# Reading a minibinder's interface with TsaE

The surface covered by the binder is a patch where strands, loops and helices meet, mixing hydrophobic and charged side chains. It belongs to the tRNA threonylcarbamoyladenosine biosynthesis protein TsaE.

Target sequence: MNRHLATEADTLALGAALAQGLVPGMVIYLCGQLGAGKTTLARGVLRGLGYAGRVKSPTFALVELYKLSRLYLYHFDFYRFDDPHELRDAGLREYFNPDSVCLVEWPEKAAGLPAADMRILMQVAGTGRRVEIFTETEAGRSCLDRLKH

Starting minibinder: MEDVLNMDVSELDKAKEKIKEKFEKVFGGPPPESPEERARVKEALLEDVERLLAAAEALVAALGGPESNSPEARHRRRVLRRMLRRLRRWRRRR

Predicted complex (target, then binder):
Amino acid sequence: MNRHLATEADTLALGAALAQGLVPGMVIYLCGQLGAGKTTLARGVLRGLGYAGRVKSPTFALVELYKLSRLYLYHFDFYRFDDPHELRDAGLREYFNPDSVCLVEWPEKAAGLPAADMRILMQVAGTGRRVEIFTETEAGRSCLDRLKH
Amino acid sequence: MEDVLNMDVSELDKAKEKIKEKFEKVFGGPPPESPEERARVKEALLEDVERLLAAAEALVAALGGPESNSPEARHRRRVLRRMLRRLRRWRRRR
């Protein structure tokens, strides 16, 4: 799927729509350059799952936990990650489990991550953004199909 | 049937968030003006994180059972341990 997002509100709305198809166990990669709207999309997803609070990129904490009514959501940001021992020592593998949804910013900065069910590429396009969504699994495809309705 | 430290999960999470804000100021903003002030800020933050991690571990011991090691409890300790590692590494490496 390929879509133009004219405003921040469009990015938030896309996130909220994606939230409707998310199921526990899904891994979603958020790709794109700095400022491309990855955290705004993550905020939209969290809002669509009923979270009303502030959402910041967890760059310094590496991962943020959100306990939602029907699942745990973990939001990762590997932007400042530069030490593979930190990943292993942090026990990050436990966050990727059948009871959680994981949103991963800058997945290319880390090794040993589980394969994604869905990859979302965000790019600056003029005054807006372009988003491309790629699916790798049945769960990812089902989520994308639901988004089209 | 409260914990030994008279700190419940909600109080512990509030304290964690305050420490996260301090941590973000140290690592996300301009460094303190002098190396000495930077070292003092770093040591104070180390002490805060160590104390809160000890409180988090004490709460786990006090509660017992499956809820004492919930995803939230494990995440809380991992975040604090990561902050400690970052602070200790920064202190040693300078």

All structures and binding changes here are computed, not measured. The 94-residue binder faces the target with its helices 2 and 4. Mutations are always in the binder, and each mutant is compared with its parent, the best design so far.

## 1. F23T+R89M

Binder F23, in helix 2, grazes target F60, while R89, in helix 4, forms a salt bridge with target D83. Would F23T+R89M outcompete the parent?

No, it is predicted to lose badly, and no reliable pose emerges. Losing the ring, the charge or both may be responsible.

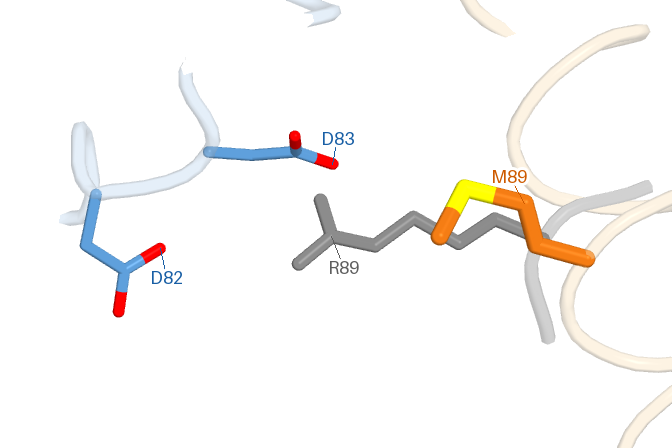
R89M near target D82 and D83, with the old side chain gray, the new one orange and target residues blue. In every panel, a dashed line is a polar contact in that particular model; a bond that most other predictions lack is treated as absent in the text.

## 2. R86E+R89H

Binder R86, in helix 4, brushes target F60 and E86, and R89 pairs with target D83. Would R86E+R89H disrupt binding?

Yes, predicted binding weakens. Neither new residue holds a steady contact, though binder R78 gains a hydrogen bond to the target's A90 backbone. Trading arginines for an acid and a mostly neutral ring probably suits this acidic region poorly.

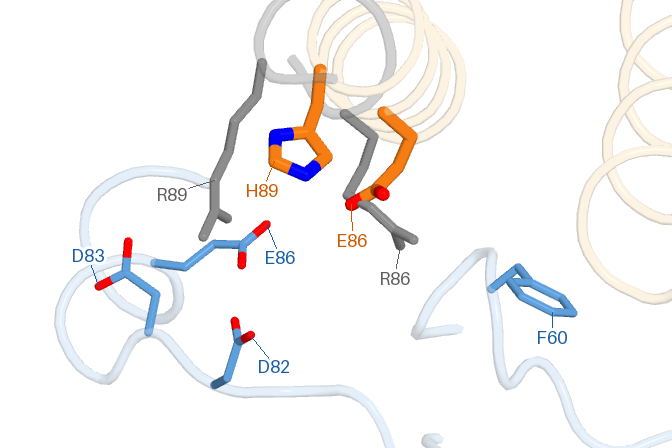
R86E+R89H with target F60, D82, D83 and E86.

## 3. R82W

Binder R82, in helix 4, lies against target L62 and hydrogen-bonds to the target's A61 backbone. Is binding lost with R82W?

No, the model predicts a gain. The tryptophan packs against target L62 and E86 and hydrogen-bonds to the latter, while binder R89 switches from target D83 to D82. A broad ring that can still donate a hydrogen bond seems to suit this partly hydrophobic spot. R82W is carried forward.

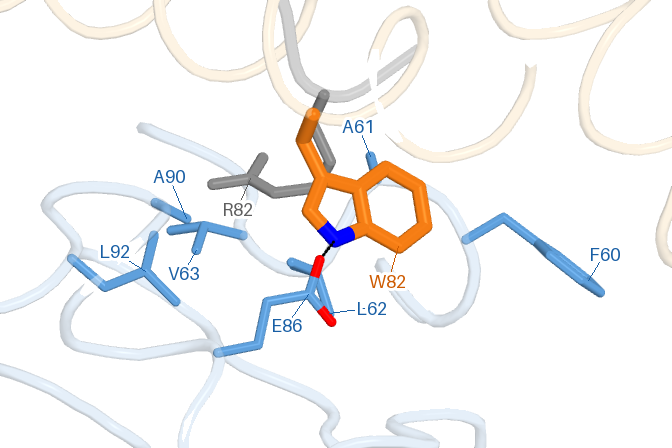
R82W among target residues including A61, L62 and E86.

## 4. K20I+E24K

In helix 2, binder K20 touches target A61 and pairs with E64; binder E24 touches target F60 and pairs with K56. Is binding worse or better with K20I+E24K?

Neither; predicted binding is about the same. Both salt bridges go, but the packing survives. Binder E17 now pairs with target K56, and the binder's F27 backbone hydrogen-bonds to target R80, perhaps compensating. The parent stays.

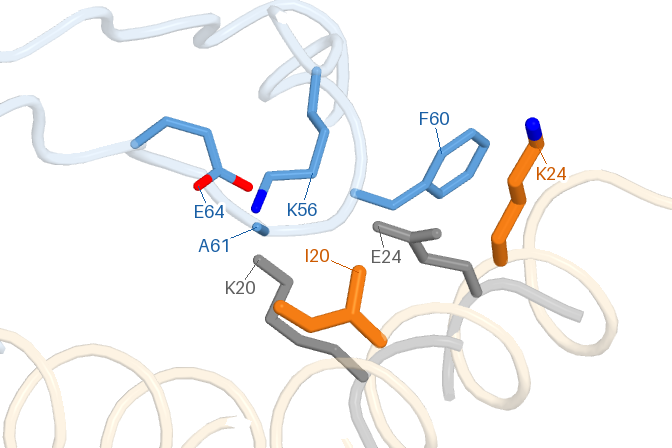
K20I+E24K with target K56, F60, A61 and E64.

## 5. K20A+E72H

Binder K20 contacts target A61 and E64. Binder E72, in helix 4, rests on target L65 and Y72, hydrogen-bonds to that tyrosine and pairs with target K67. Would K20A+E72H outcompete the parent?

No, it is expected to fall far behind, and its pose is uncertain. Since mutant 4 tolerates losing K20, suspicion falls on E72H, although alanine also offers less packing than isoleucine.

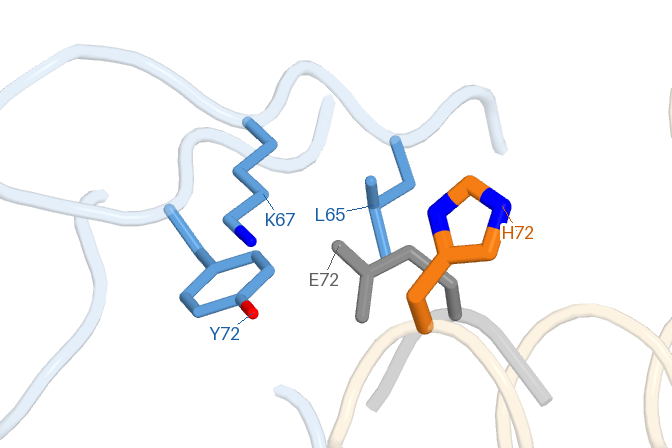
E72H with target L65, K67 and Y72.

## 6. F23I+R74A

Binder F23 packs against target F60, and R74, in helix 4, just reaches target E94. Would F23I+R74A disrupt binding?

Yes, computed binding declines. I23 still meets target F60, but A74 has no lasting contact. Binder R89 loses target D82, while W82 and R86 gain contacts with target A61 and R80, respectively. Isoleucine may replace a ring imperfectly, or the arginine's charge may be missed.

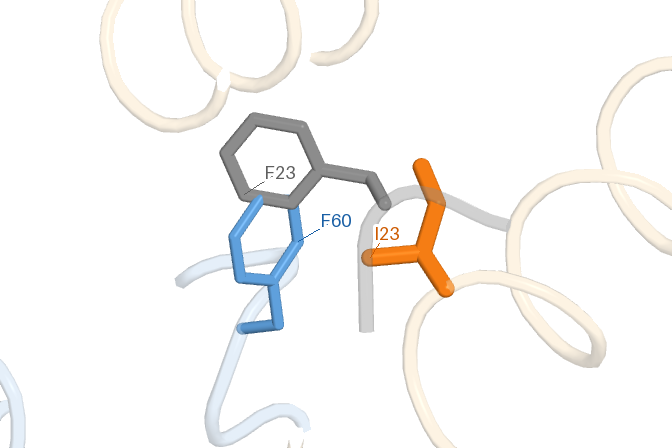
F23I beside target F60.

## 7. F23R+V79F

Binder F23 sits against target F60, and V79, in helix 4, grazes target A61. Is binding lost with F23R+V79F?

Yes, predicted binding drops sharply, with no dependable pose. A charge replacing a hydrophobic ring could be responsible, as could crowding by the larger F79.

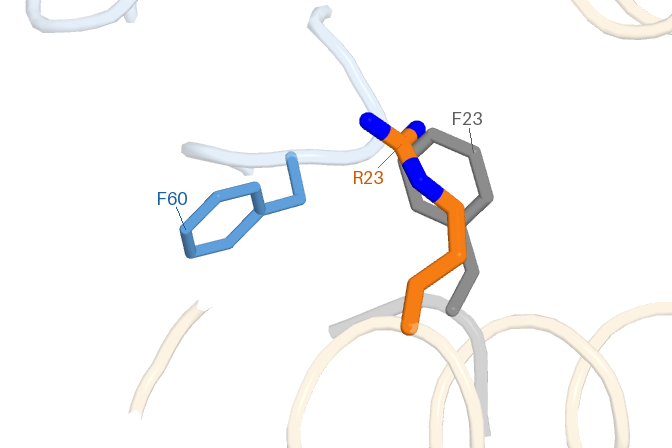
F23R, laid onto the parent's pose, beside target F60.

## 8. E72K+R74K

Binder E72 engages target L65, K67 and Y72, while R74 lightly touches target E94. Is binding worse or better with E72K+R74K?

Much worse, the model predicts. K72 only brushes target L65, K74 finds no steady partner, and binder R78 loses its hydrogen bond to the target's G91 backbone. Reversing the charge opposite target K67 likely costs more than the conservative R74K.

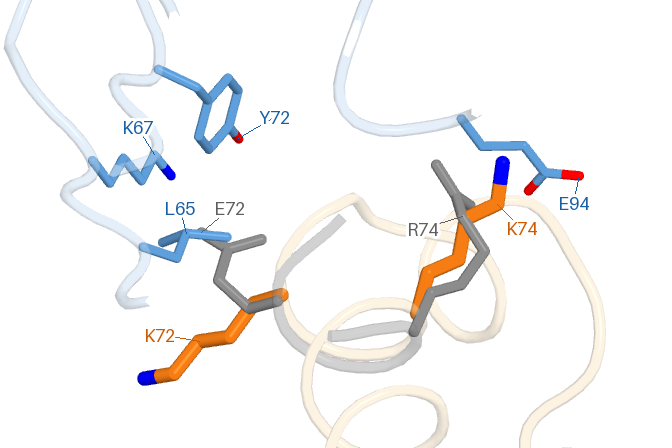
E72K+R74K with target L65, K67, Y72 and E94.

## 9. E24D+E72M

Binder E24 contacts target K56 and F60, and E72 makes its polar bonds to target K67 and Y72. Would E24D+E72M outcompete the parent?

No, it would plausibly lose by a wide margin. The shorter D24 only skims the target's P58–A61 stretch. M72 packs against target L65 and K67 but makes neither polar bond. Despite extra packing elsewhere in helix 4, hydrophobic contact apparently cannot replace the lost pairings.

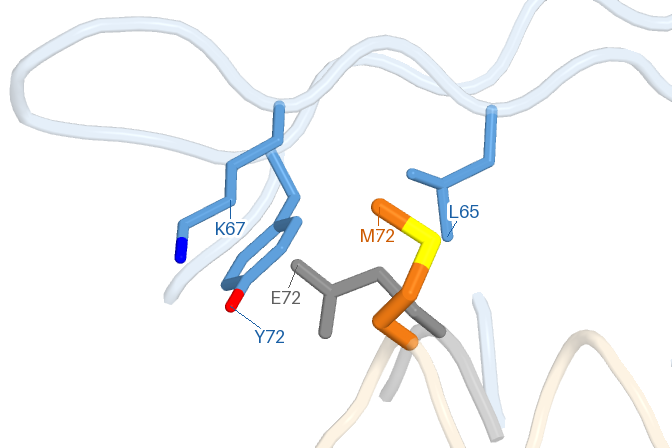
E72M with target L65, K67 and Y72.

## 10. H75Y+V79M

Binder H75, in helix 4, nestles against target V63, E64, L65 and Y95, hydrogen-bonding to Y95. Binder V79 grazes target A61. Would H75Y+V79M disrupt binding?

Yes, modelled binding is weaker. Y75 keeps the strand contacts and hydrogen-bonds to the target's V63 backbone, but loses target Y95. M79 holds no steady contact. Histidine may be better shaped to link the strand with that tyrosine.

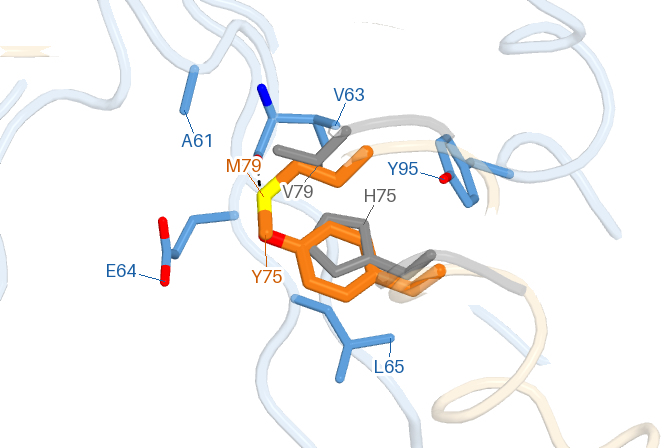
H75Y+V79M with target A61, V63, E64, L65 and Y95.

## 11. R78F+R85Y

In helix 4, binder R78 lies against target E94 and Y95, pairing with E94 and hydrogen-bonding to the target's G91 backbone. Binder R85 pairs with target E86. Is binding lost with R78F+R85Y?

No, it is predicted to improve. F78 settles among target L62, V63, L87, G91, L92 and Y95, and Y85 packs against and hydrogen-bonds to target E86. Binder W82 also gains contact with target F60, A61 and L87. Burying hydrophobic surface plausibly outweighs the lost salt bridges, though neither mutation is tested alone. Both are kept.

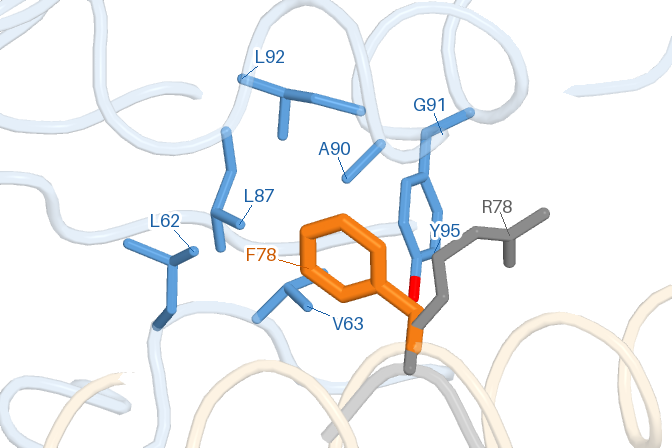
R78F among target residues including L62, V63, L87, L92 and Y95.

## 12. E72Q+R86L

Binder E72 bonds to target K67 and Y72, while R86 brushes target R80 and D82. Is binding worse or better with E72Q+R86L?

Far worse, by prediction. Q72 barely reaches target L65, K67 and Y72, and L86 grazes target F60. Binder F78 loses some packing, and R89 its salt bridge. Glutamine has glutamate's shape without its charge, suggesting that the charge matters, though R86L may contribute.

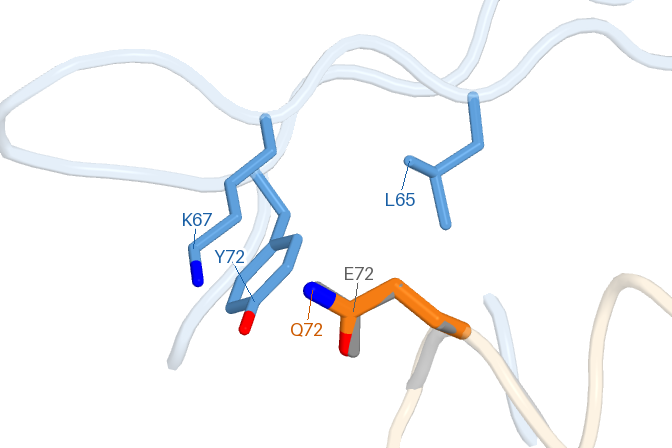
E72Q with target L65, K67 and Y72.

## 13. E24D+H75I

Binder E24 pairs with target K56, and H75 links the target's V63–L65 strand with Y95. Would E24D+H75I outcompete the parent?

No, it is predicted to trail far behind. The pose shifts: D24 pairs with target R80, and I75 packs against target V63, L65 and Y74, leaving Y95. Binder K20 loses target A61 and E64, and F23 loses target F60. The original residues may help hold the binder in register.

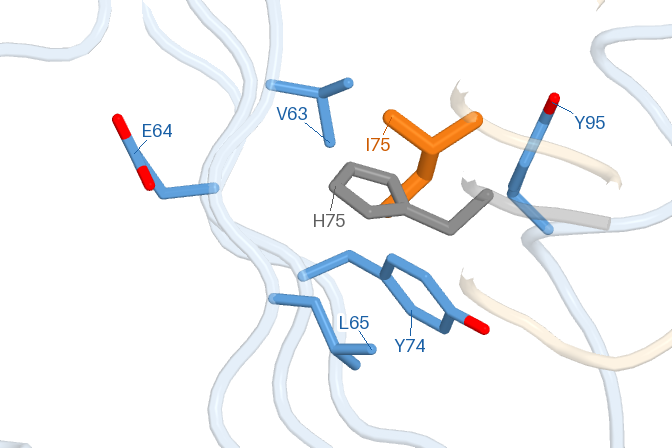
H75I with target V63, E64, L65, Y74 and Y95.

## 14. D13A+R38E

Neither binder D13, in helix 2, nor R38, in helix 3, steadily touches the target. Would D13A+R38E disrupt binding?

No, it enhances predicted binding. The new residues make no steady contact either, so the contacts do not explain the gain. Both mutations pass into the parent.

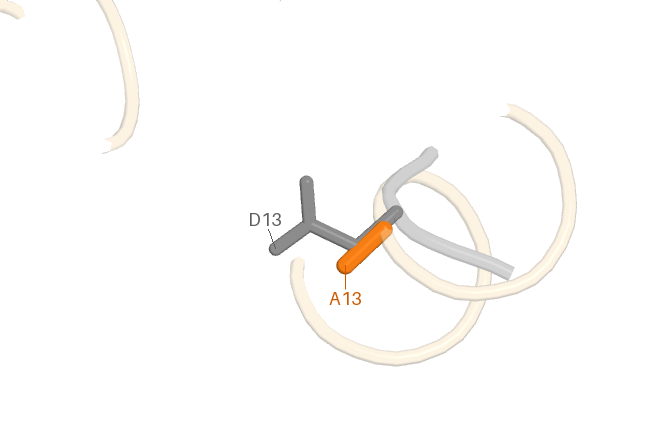
D13A, with no target residue close enough to draw.

## 15. K20Y+W82R

Binder K20 contacts target A61 and E64. Binder W82 packs against target A61, L62, F81 and L87 and hydrogen-bonds to the target's F60 backbone. Is binding lost with K20Y+W82R?

Yes, computed binding falls steeply. Y20 contacts target F60 and A61 but forfeits the salt bridge. R82 keeps the backbone bond and pairs with target E86, yet gives up most of the hydrophobic packing, and binder F78 loses target L62. Together with mutant 3, this points to the tryptophan's importance, though K20Y may add to the loss.

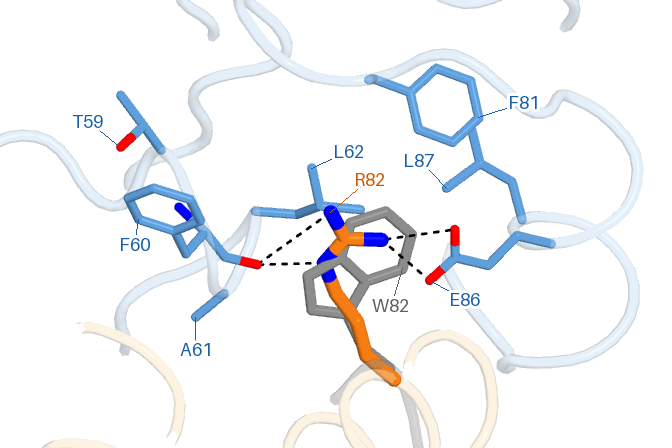
W82R among target residues including F60, L62, F81, E86 and L87.

## 16. L63S+R86Q

Binder L63, in helix 3, has no steady target contact, and R86 grazes target F60. Is binding worse or better with L63S+R86Q?

Better, the model predicts. Neither new residue holds a contact, but binder Y85 moves from target E86 to pack against D82 and P84, hydrogen-bonding to D82. Binder R89 loses target E86. The benefit may come indirectly from this rearrangement. Both mutations are kept.

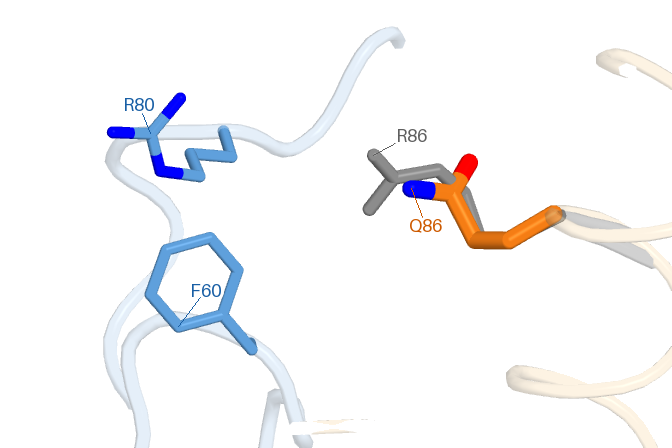
R86Q near target F60 and R80.

## What the target wants

Mutant 16 is the best design, carrying D13A+R38E+L63S+R78F+R82W+R85Y+R86Q. Its interface is confidently modelled, and it is predicted to bind far better than the starting design.

Final sequence: MEDVLNMDVSELAKAKEKIKEKFEKVFGGPPPESPEEEARVKEALLEDVERLLAAAEALVAASGGPESNSPEARHRRFVLRWMLYQLRRWRRRR

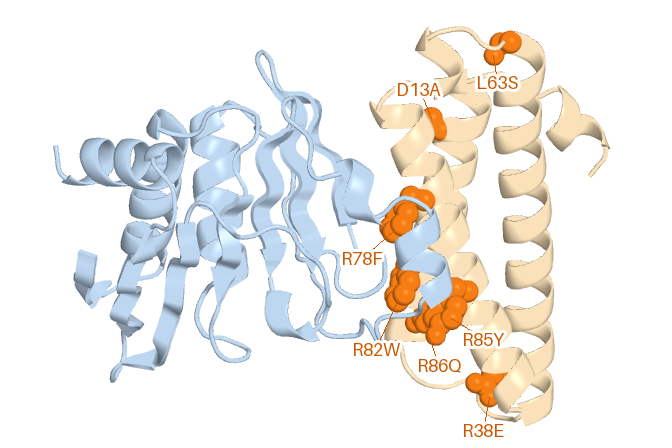
The final complex, with the target pale blue, the binder pale orange and side chains that differ from the start as orange spheres.

The predictions favor an aromatic core on binder helix 4, with F78 and W82 covering the hydrophobic patch around target L62 and L87. On one side, they favor binder E72 for its bonds to target K67 and Y72, and H75 for linking the strand to target Y95. On the other, binder Y85 and R89 offer a hydrogen bond and a positive charge to target D82.

On binder helix 2, the predictions favor a ring at position 23 against target F60. The salt bridges of binder K20 and E24 look more negotiable.

They argue against replacing binder E72 or H75, shortening E24 to aspartate, or returning position 82 to arginine. Most of this evidence comes from paired mutations, so the part played by each residue remains an inference.